# Fitting a minibinder to a helicase associated domain protein

The target is a helicase associated domain-containing protein from Streptomycetaceae, possibly a single domain of it. The site combines its N-terminal tail, a helix bearing basic residues, and a nearby loop and strand.

Target sequence: MQPLQAPSPTPAAGRAAKGPSKASQAFQRGLAALTQYIAREGHHRVPRSHTEQITVEGEVTPVRLGVFMSNTKQRRDKLGDPQRAALRELGIEWA

Starting binder, 93 residues: GFISELLKPFKPGKEYKGNKDYYSGELFGKKYKLEVIAEFDKEVKLWRYRAYAYDRETNELVQFLMKMYVQDEEDKKDLRERLEFYAKQILSQ

Predicted structure:
Amino acid sequence: MQPLQAPSPTPAAGRAAKGPSKASQAFQRGLAALTQYIAREGHHRVPRSHTEQITVEGEVTPVRLGVFMSNTKQRRDKLGDPQRAALRELGIEWA
Amino acid sequence: GFISELLKPFKPGKEYKGNKDYYSGELFGKKYKLEVIAEFDKEVKLWRYRAYAYDRETNELVQFLMKMYVQDEEDKKDLRERLEFYAKQILSQ
């Protein structure tokens, strides 16, 4: 009778390391791409296949924003408070 | 490769006829069956993974567990961890 629980993820107890890890940089690029998308489109309904071009250190860098949104939602349990706050500030209610 | 290693603990599920872009595996517990589906999403150009739990006696869907795309090694690691967690729950119930 009991439904299976989503993983109560083993908190990656400090695994999202302080400083510029690859995971942290990927999240920051996703956040930057999302911010740019919302500024342009006026909403956060991102198509799953959408790639957003952003500029990082003067270089145009593609971000698979639709995938970022889907995967980040799937693993929202691993988001730290600052990351959740940043997404919520952009209107992402599931954060 | 990655999909075959990921699904190694699972009984092979039904293959979609003639479709190399679809793989599935089943894991049977006492009350529930876990199904994992790997499917290539042609629009996104990435492999997508879904997991579902079914009641073993009625074969009814009980719960959608996850959907995740895999882009890199970090995604692979996260997927393995999540599937191991679901498998552990299935086998414990």

All structures and binding outcomes here are computed, and none is measured. Each step makes substitutions in the current lead, the best binder so far.

## The binder's fourth strand and second helix

Problem 1. Does changing Lys67 to Gln and Met68 to Tyr reduce the binder's hold on the target?

Solution. No, the predicted hold becomes firmer, and this design becomes the current lead. Position 67 keeps its backbone hydrogen bond to target Gln74. Met68 rests against that glutamine, while the larger tyrosine also reaches target Arg75. The broader contact may help, but neither substitution is tested alone.

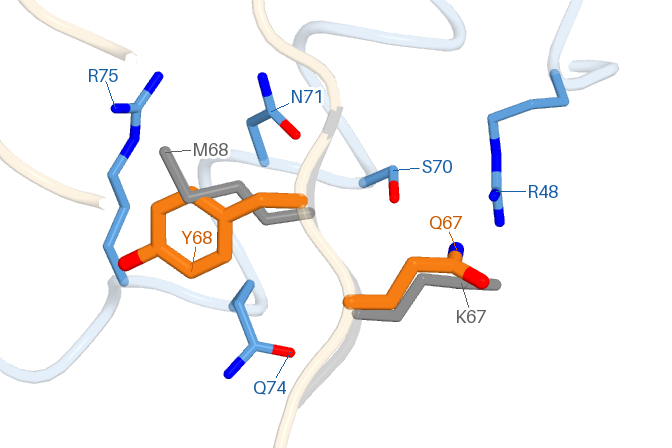
Met68 to Tyr and Lys67 to Gln near target Gln74 and Arg75, with old side chains gray, new ones orange and target residues blue. Here and below, any dashes link polar atoms that lie close in one sampled model; the discussion ignores those that don't recur across predictions.

Problem 2. Any binding benefit from Asp75 to Gln?

Solution. None. It is a large predicted liability, so Asp75 stays. The aspartate forms a salt bridge with target Arg75, whereas neutral glutamine only grazes target Asn71. Binder Glu81 also loses its bridge to target Lys78. This basic patch probably favors a negative charge nearby.

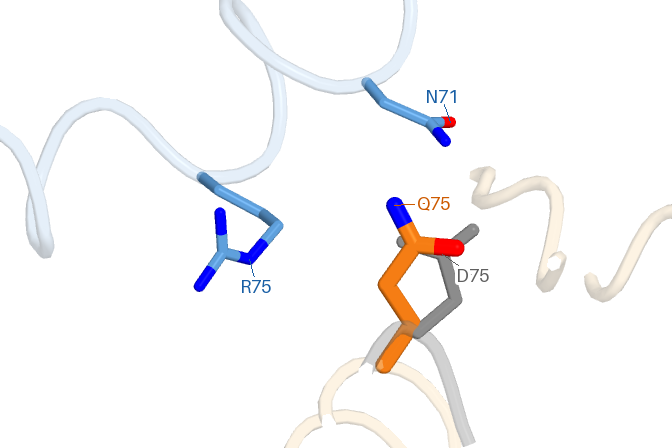
Asp75 to Gln beside target Asn71 and Arg75.

Problem 3. Weaker or stronger: the binder with Arg82 to Met?

Solution. Much stronger in the prediction, and Met82 joins the current lead. Arginine touches target Pro7 and pairs with target Asp77; methionine instead lies against target Gln74 and Arg75. That target arginine also gains packing from binder Asp78 and a salt bridge from binder Glu81. A flexible nonpolar chain plausibly suits this basic neighborhood better than another positive charge.

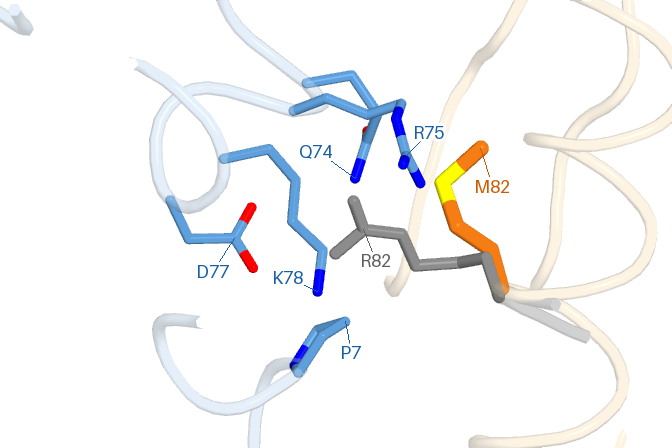
Arg82 to Met among target Pro7, Gln74, Arg75 and Asp77.

Problem 4. Should I expect Gln67 to Tyr to leave binding intact, or change it?

Solution. Expect a change, much for the worse, so Gln67 stays. The backbone hydrogen bond to target Gln74 survives, and the ring adds contact with target Arg48. These contacts do not explain the loss.

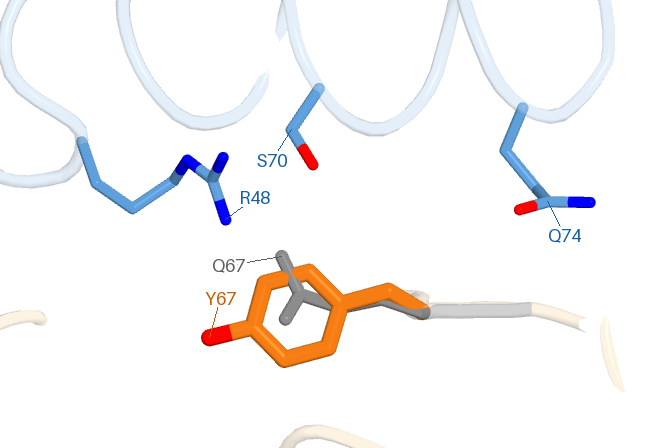
Gln67 to Tyr near target Arg48, Ser70 and Gln74.

Problem 5. Does Met66 to Thr loosen the binder's hold?

Solution. Yes, the modelled hold is reduced, and Met66 remains. Threonine replaces packing against target Gln74 with a hydrogen bond, while binder Met82 loses contact with the same glutamine. A long nonpolar chain seems more useful here than a short polar one, whose hydrogen bond must compete with water.

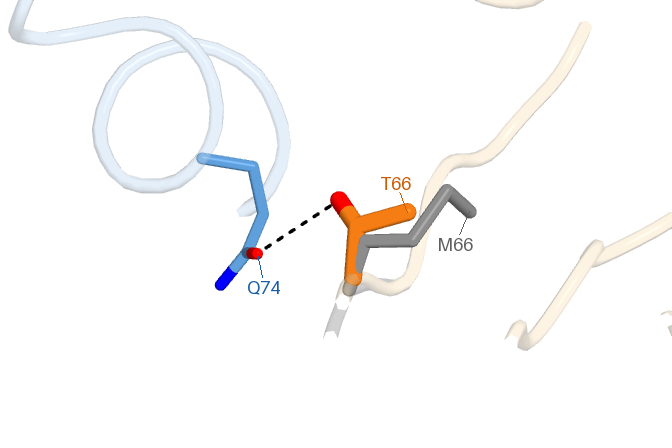
Met66 to Thr beside target Gln74.

Problem 6. Any binding benefit from Tyr69 to Phe?

Solution. No predicted benefit or harm to speak of, so Tyr69 stays. Both residues touch target Val67 and make a backbone hydrogen bond to target Asn71; phenylalanine also meets target Arg48 and Ser70. The hydroxyl appears dispensable.

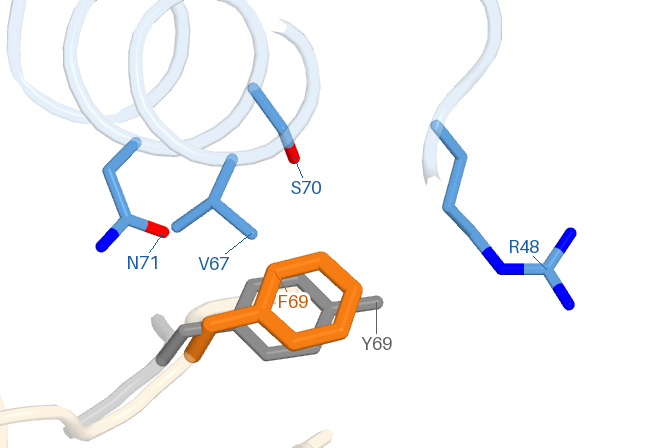
Tyr69 to Phe among target Arg48, Val67, Ser70 and Asn71.

Problem 7. Weaker or stronger: the binder with Tyr68 to Met and Gln89 to Met?

Solution. Weaker, by prediction, and neither is kept. Tyr68 covers target Asn71, Gln74 and Arg75, while methionine retains only the last. Gln89 lies against target Leu4 and Gln5 and hydrogen-bonds to the latter's backbone, while Met89 merely brushes Leu4. Either loss could outweigh the contacts gained elsewhere.

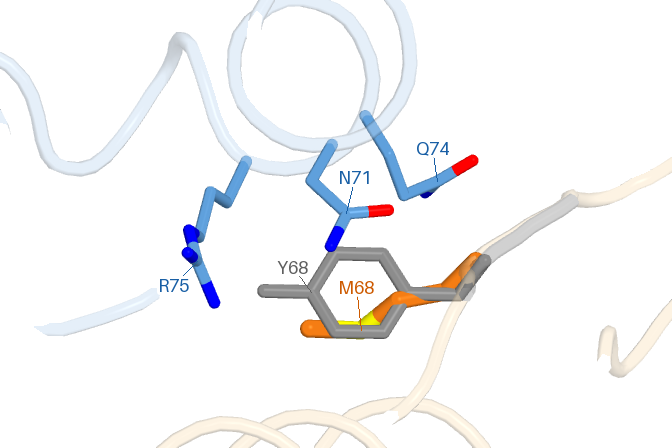
Tyr68 to Met near target Asn71, Gln74 and Arg75.

## Along the target's tail and helix

Problem 8. Should I expect Ala53 to Leu to leave binding intact, or change it?

Solution. Expect it to stay essentially intact; the current lead keeps Ala53. Alanine scarcely reaches target Leu4, whereas leucine nestles against target Pro3 and Leu4. There seems to be room for a larger side chain but little reward for it.

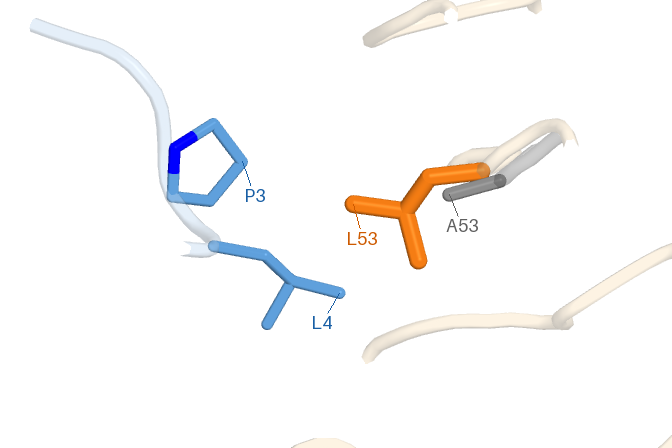
Ala53 to Leu beside target Pro3 and Leu4.

Problem 9. Does combining Asp41 to Asn with Asp78 to Phe reduce the hold?

Solution. Yes, the computed hold is reduced, and both are dropped. Position 41 has no lasting target contact in either form. Phe78 touches target Gln74, Arg75 and Lys78 but cannot replace aspartate's salt bridge to Arg75. That lost pairing is a plausible cause, though it is not isolated.

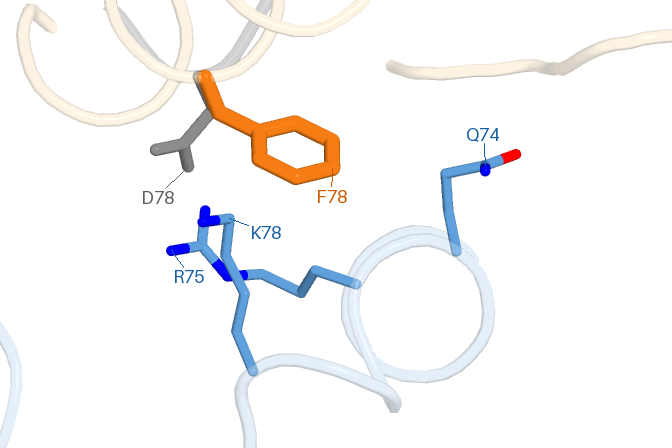
Asp78 to Phe near target Gln74, Arg75 and Lys78.

Problem 10. Any binding benefit from Gln71 to Thr?

Solution. None. It is a predicted liability, so Gln71 stays. This loop glutamine skims target Arg64 and Val67, and threonine skims only the valine. Binder Glu81 loses its bridge to target Arg75, but the contacts offer no firm explanation.

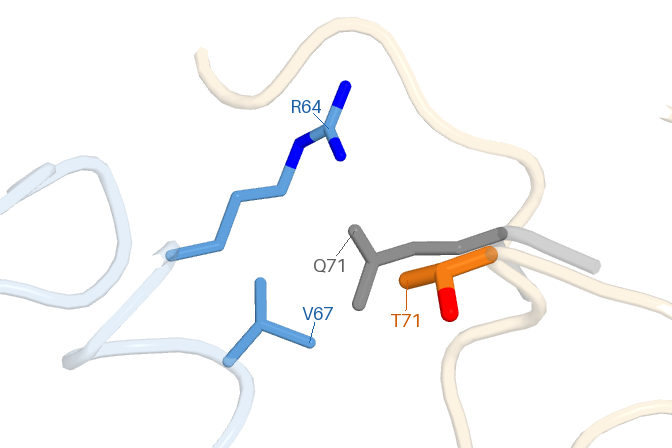
Gln71 to Thr near target Arg64 and Val67.

Problem 11. Weaker or stronger: the binder with Tyr32 to Phe and Phe85 to Lys?

Solution. Neither: predicted binding is about the same, and the current lead stands. Position 32, in the second strand, lets go of target Met1, and helical position 85 leaves target Gln5, Ala6 and Pro7. These tail contacts appear expendable. Binder Glu81 and Met82 also disengage from target Arg75, so those losses need not be costly in themselves.

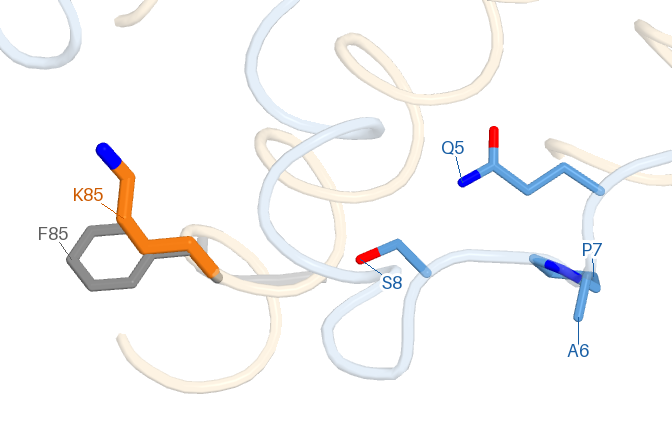
Phe85 to Lys beside target Gln5, Ala6 and Pro7.

## Around the binder's third strand and across to its second helix

Problem 12. Should I expect Leu46 to Gln with Phe85 to Leu to leave binding intact?

Solution. No, expect a large change for the worse; neither is kept. Leu46, in the third strand, presses against target Arg64 and Val67, whereas glutamine only hydrogen-bonds to the arginine. Leu85 loses the tail contacts, but step 11 tolerates that, so suspicion falls on the lost nonpolar packing at position 46, without proof.

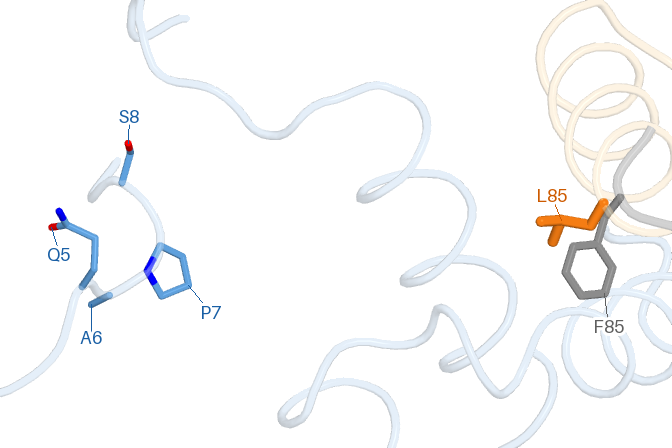
Phe85 to Leu beside target Gln5, Ala6 and Pro7.

Problem 13. Does Glu43 to Gln with Val44 to His reduce the hold?

Solution. Yes, the predicted hold falls sharply, and both are discarded. Loop position 43 still touches target Ser49. His44 keeps valine's contacts with target Arg48, Ser49 and Arg64, adding target Val67 and a hydrogen bond to the Arg48 backbone. The contacts leave the drop unexplained; lost negative charge or histidine's bulk might contribute.

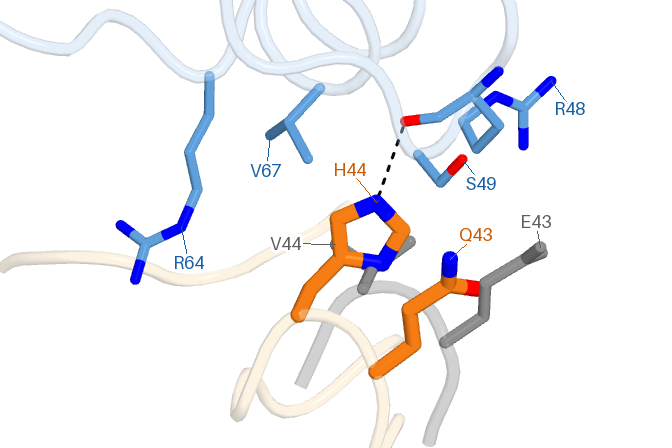
Val44 to His and Glu43 to Gln near target Arg48, Ser49, Arg64 and Val67.

Problem 14. Any binding benefit from Glu81 to Trp?

Solution. None. It is a modelled liability, so Glu81 stays. Tryptophan gives up the salt bridge to target Arg75 and spreads over target Pro7, Ser8, Pro9 and Lys78. Binder Asp78 and Met82 also stop packing against that arginine. An acid may suit this basic area better than a bulky ring.

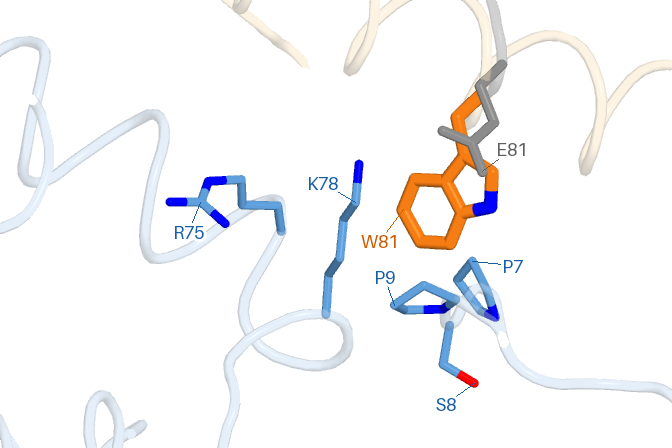
Glu81 to Trp among target Pro7, Ser8, Pro9, Arg75 and Lys78.

Problem 15. Weaker or stronger: the binder with Val44 to Ala and Lys45 to Gln?

Solution. Far weaker, as computed, and neither carries forward. Alanine keeps the backbone hydrogen bond to target Arg64 but loses valine's packing against target Arg48 and Ser49. Position 45 only grazes target Arg64 either way, making the smaller side chain at 44 the likelier, though unproven, cause.

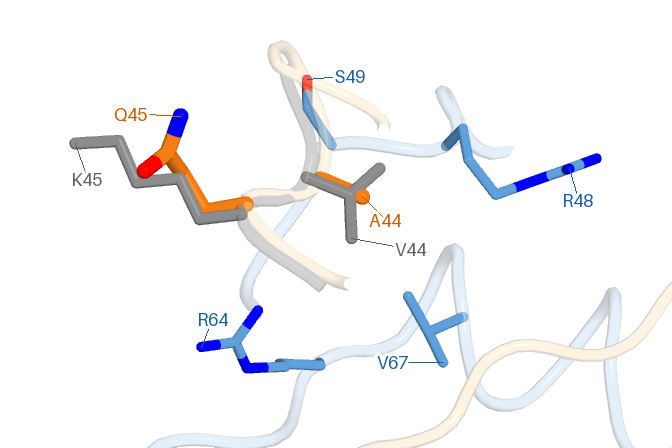
Val44 to Ala and Lys45 to Gln near target Arg48, Ser49 and Arg64.

Problem 16. Should I expect Lys45 to Tyr with Phe85 to Val to leave binding intact, or change it?

Solution. Expect a change for the worse, so the current lead stands. Position 45 still hardly meets target Arg64, and Val85 loses phenylalanine's tail contacts. Given step 11, these contacts explain little, although valine's low preference for helices could matter.

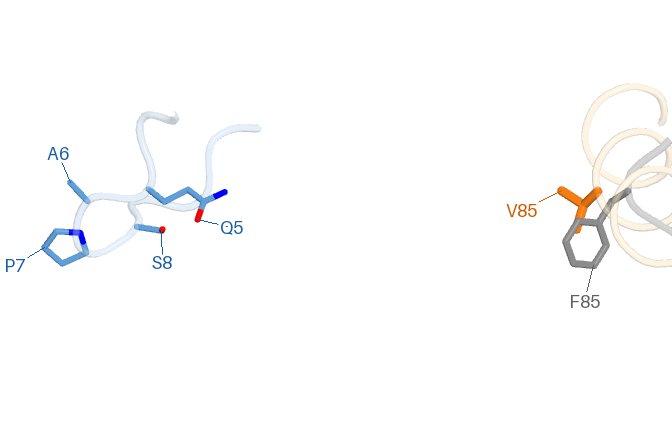
Phe85 to Val beside target Gln5, Ala6 and Pro7.

Problem 17. Does Tyr68 to His with Met82 to His reduce the hold?

Solution. Yes, the predicted hold is greatly reduced, and neither is adopted. His68 keeps target Gln74 but loses target Asn71 and Arg75. His82 trades packing against target Gln74 and Arg75 for a hydrogen bond to target Asp77. Thinner coverage of the target helix probably hurts, though the two effects cannot be separated.

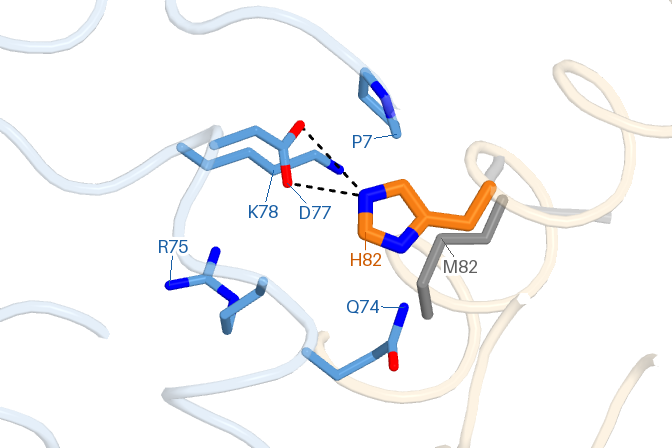
Met82 to His near target Gln74, Arg75 and Asp77.

## The whole interface

The best design comes from step 3 and carries Lys67 to Gln, Met68 to Tyr and Arg82 to Met. It is predicted to bind far better than the start, with a confidently modelled interface.

Final binder: GFISELLKPFKPGKEYKGNKDYYSGELFGKKYKLEVIAEFDKEVKLWRYRAYAYDRETNELVQFLMQYYVQDEEDKKDLREMLEFYAKQILSQ

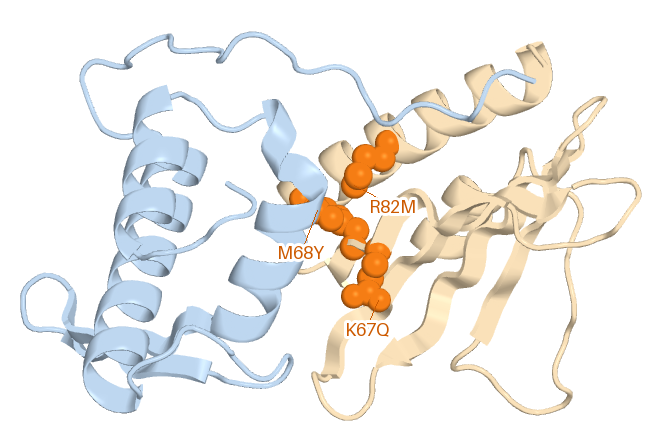
The final complex, with the target pale blue, the binder pale orange and side chains that differ from the start as orange spheres.

The predictions favor covering target Gln74 and Arg75 with binder Met66, Tyr68 and Met82, with acids nearby at binder positions 75, 78 and 81. The clearest single gain is methionine replacing arginine at 82. The support for Asp75 comes from an earlier lead, as its salt bridge is absent from the final interface.

Binder positions 44, 67 and 69 supply backbone hydrogen bonds, and 69 accepts tyrosine or phenylalanine. Near target Arg48, Arg64 and Val67, paired substitutions suggest keeping branched nonpolar side chains such as binder Val44 and Leu46. Contacts with the target's tail appear more negotiable, although binder Gln89 may be worth retaining.

The predictions disfavor tyrosine at binder position 67, threonine at 66 or 71, and trading the second helix's acids for aromatic rings, even where the new side chain touches more of the target.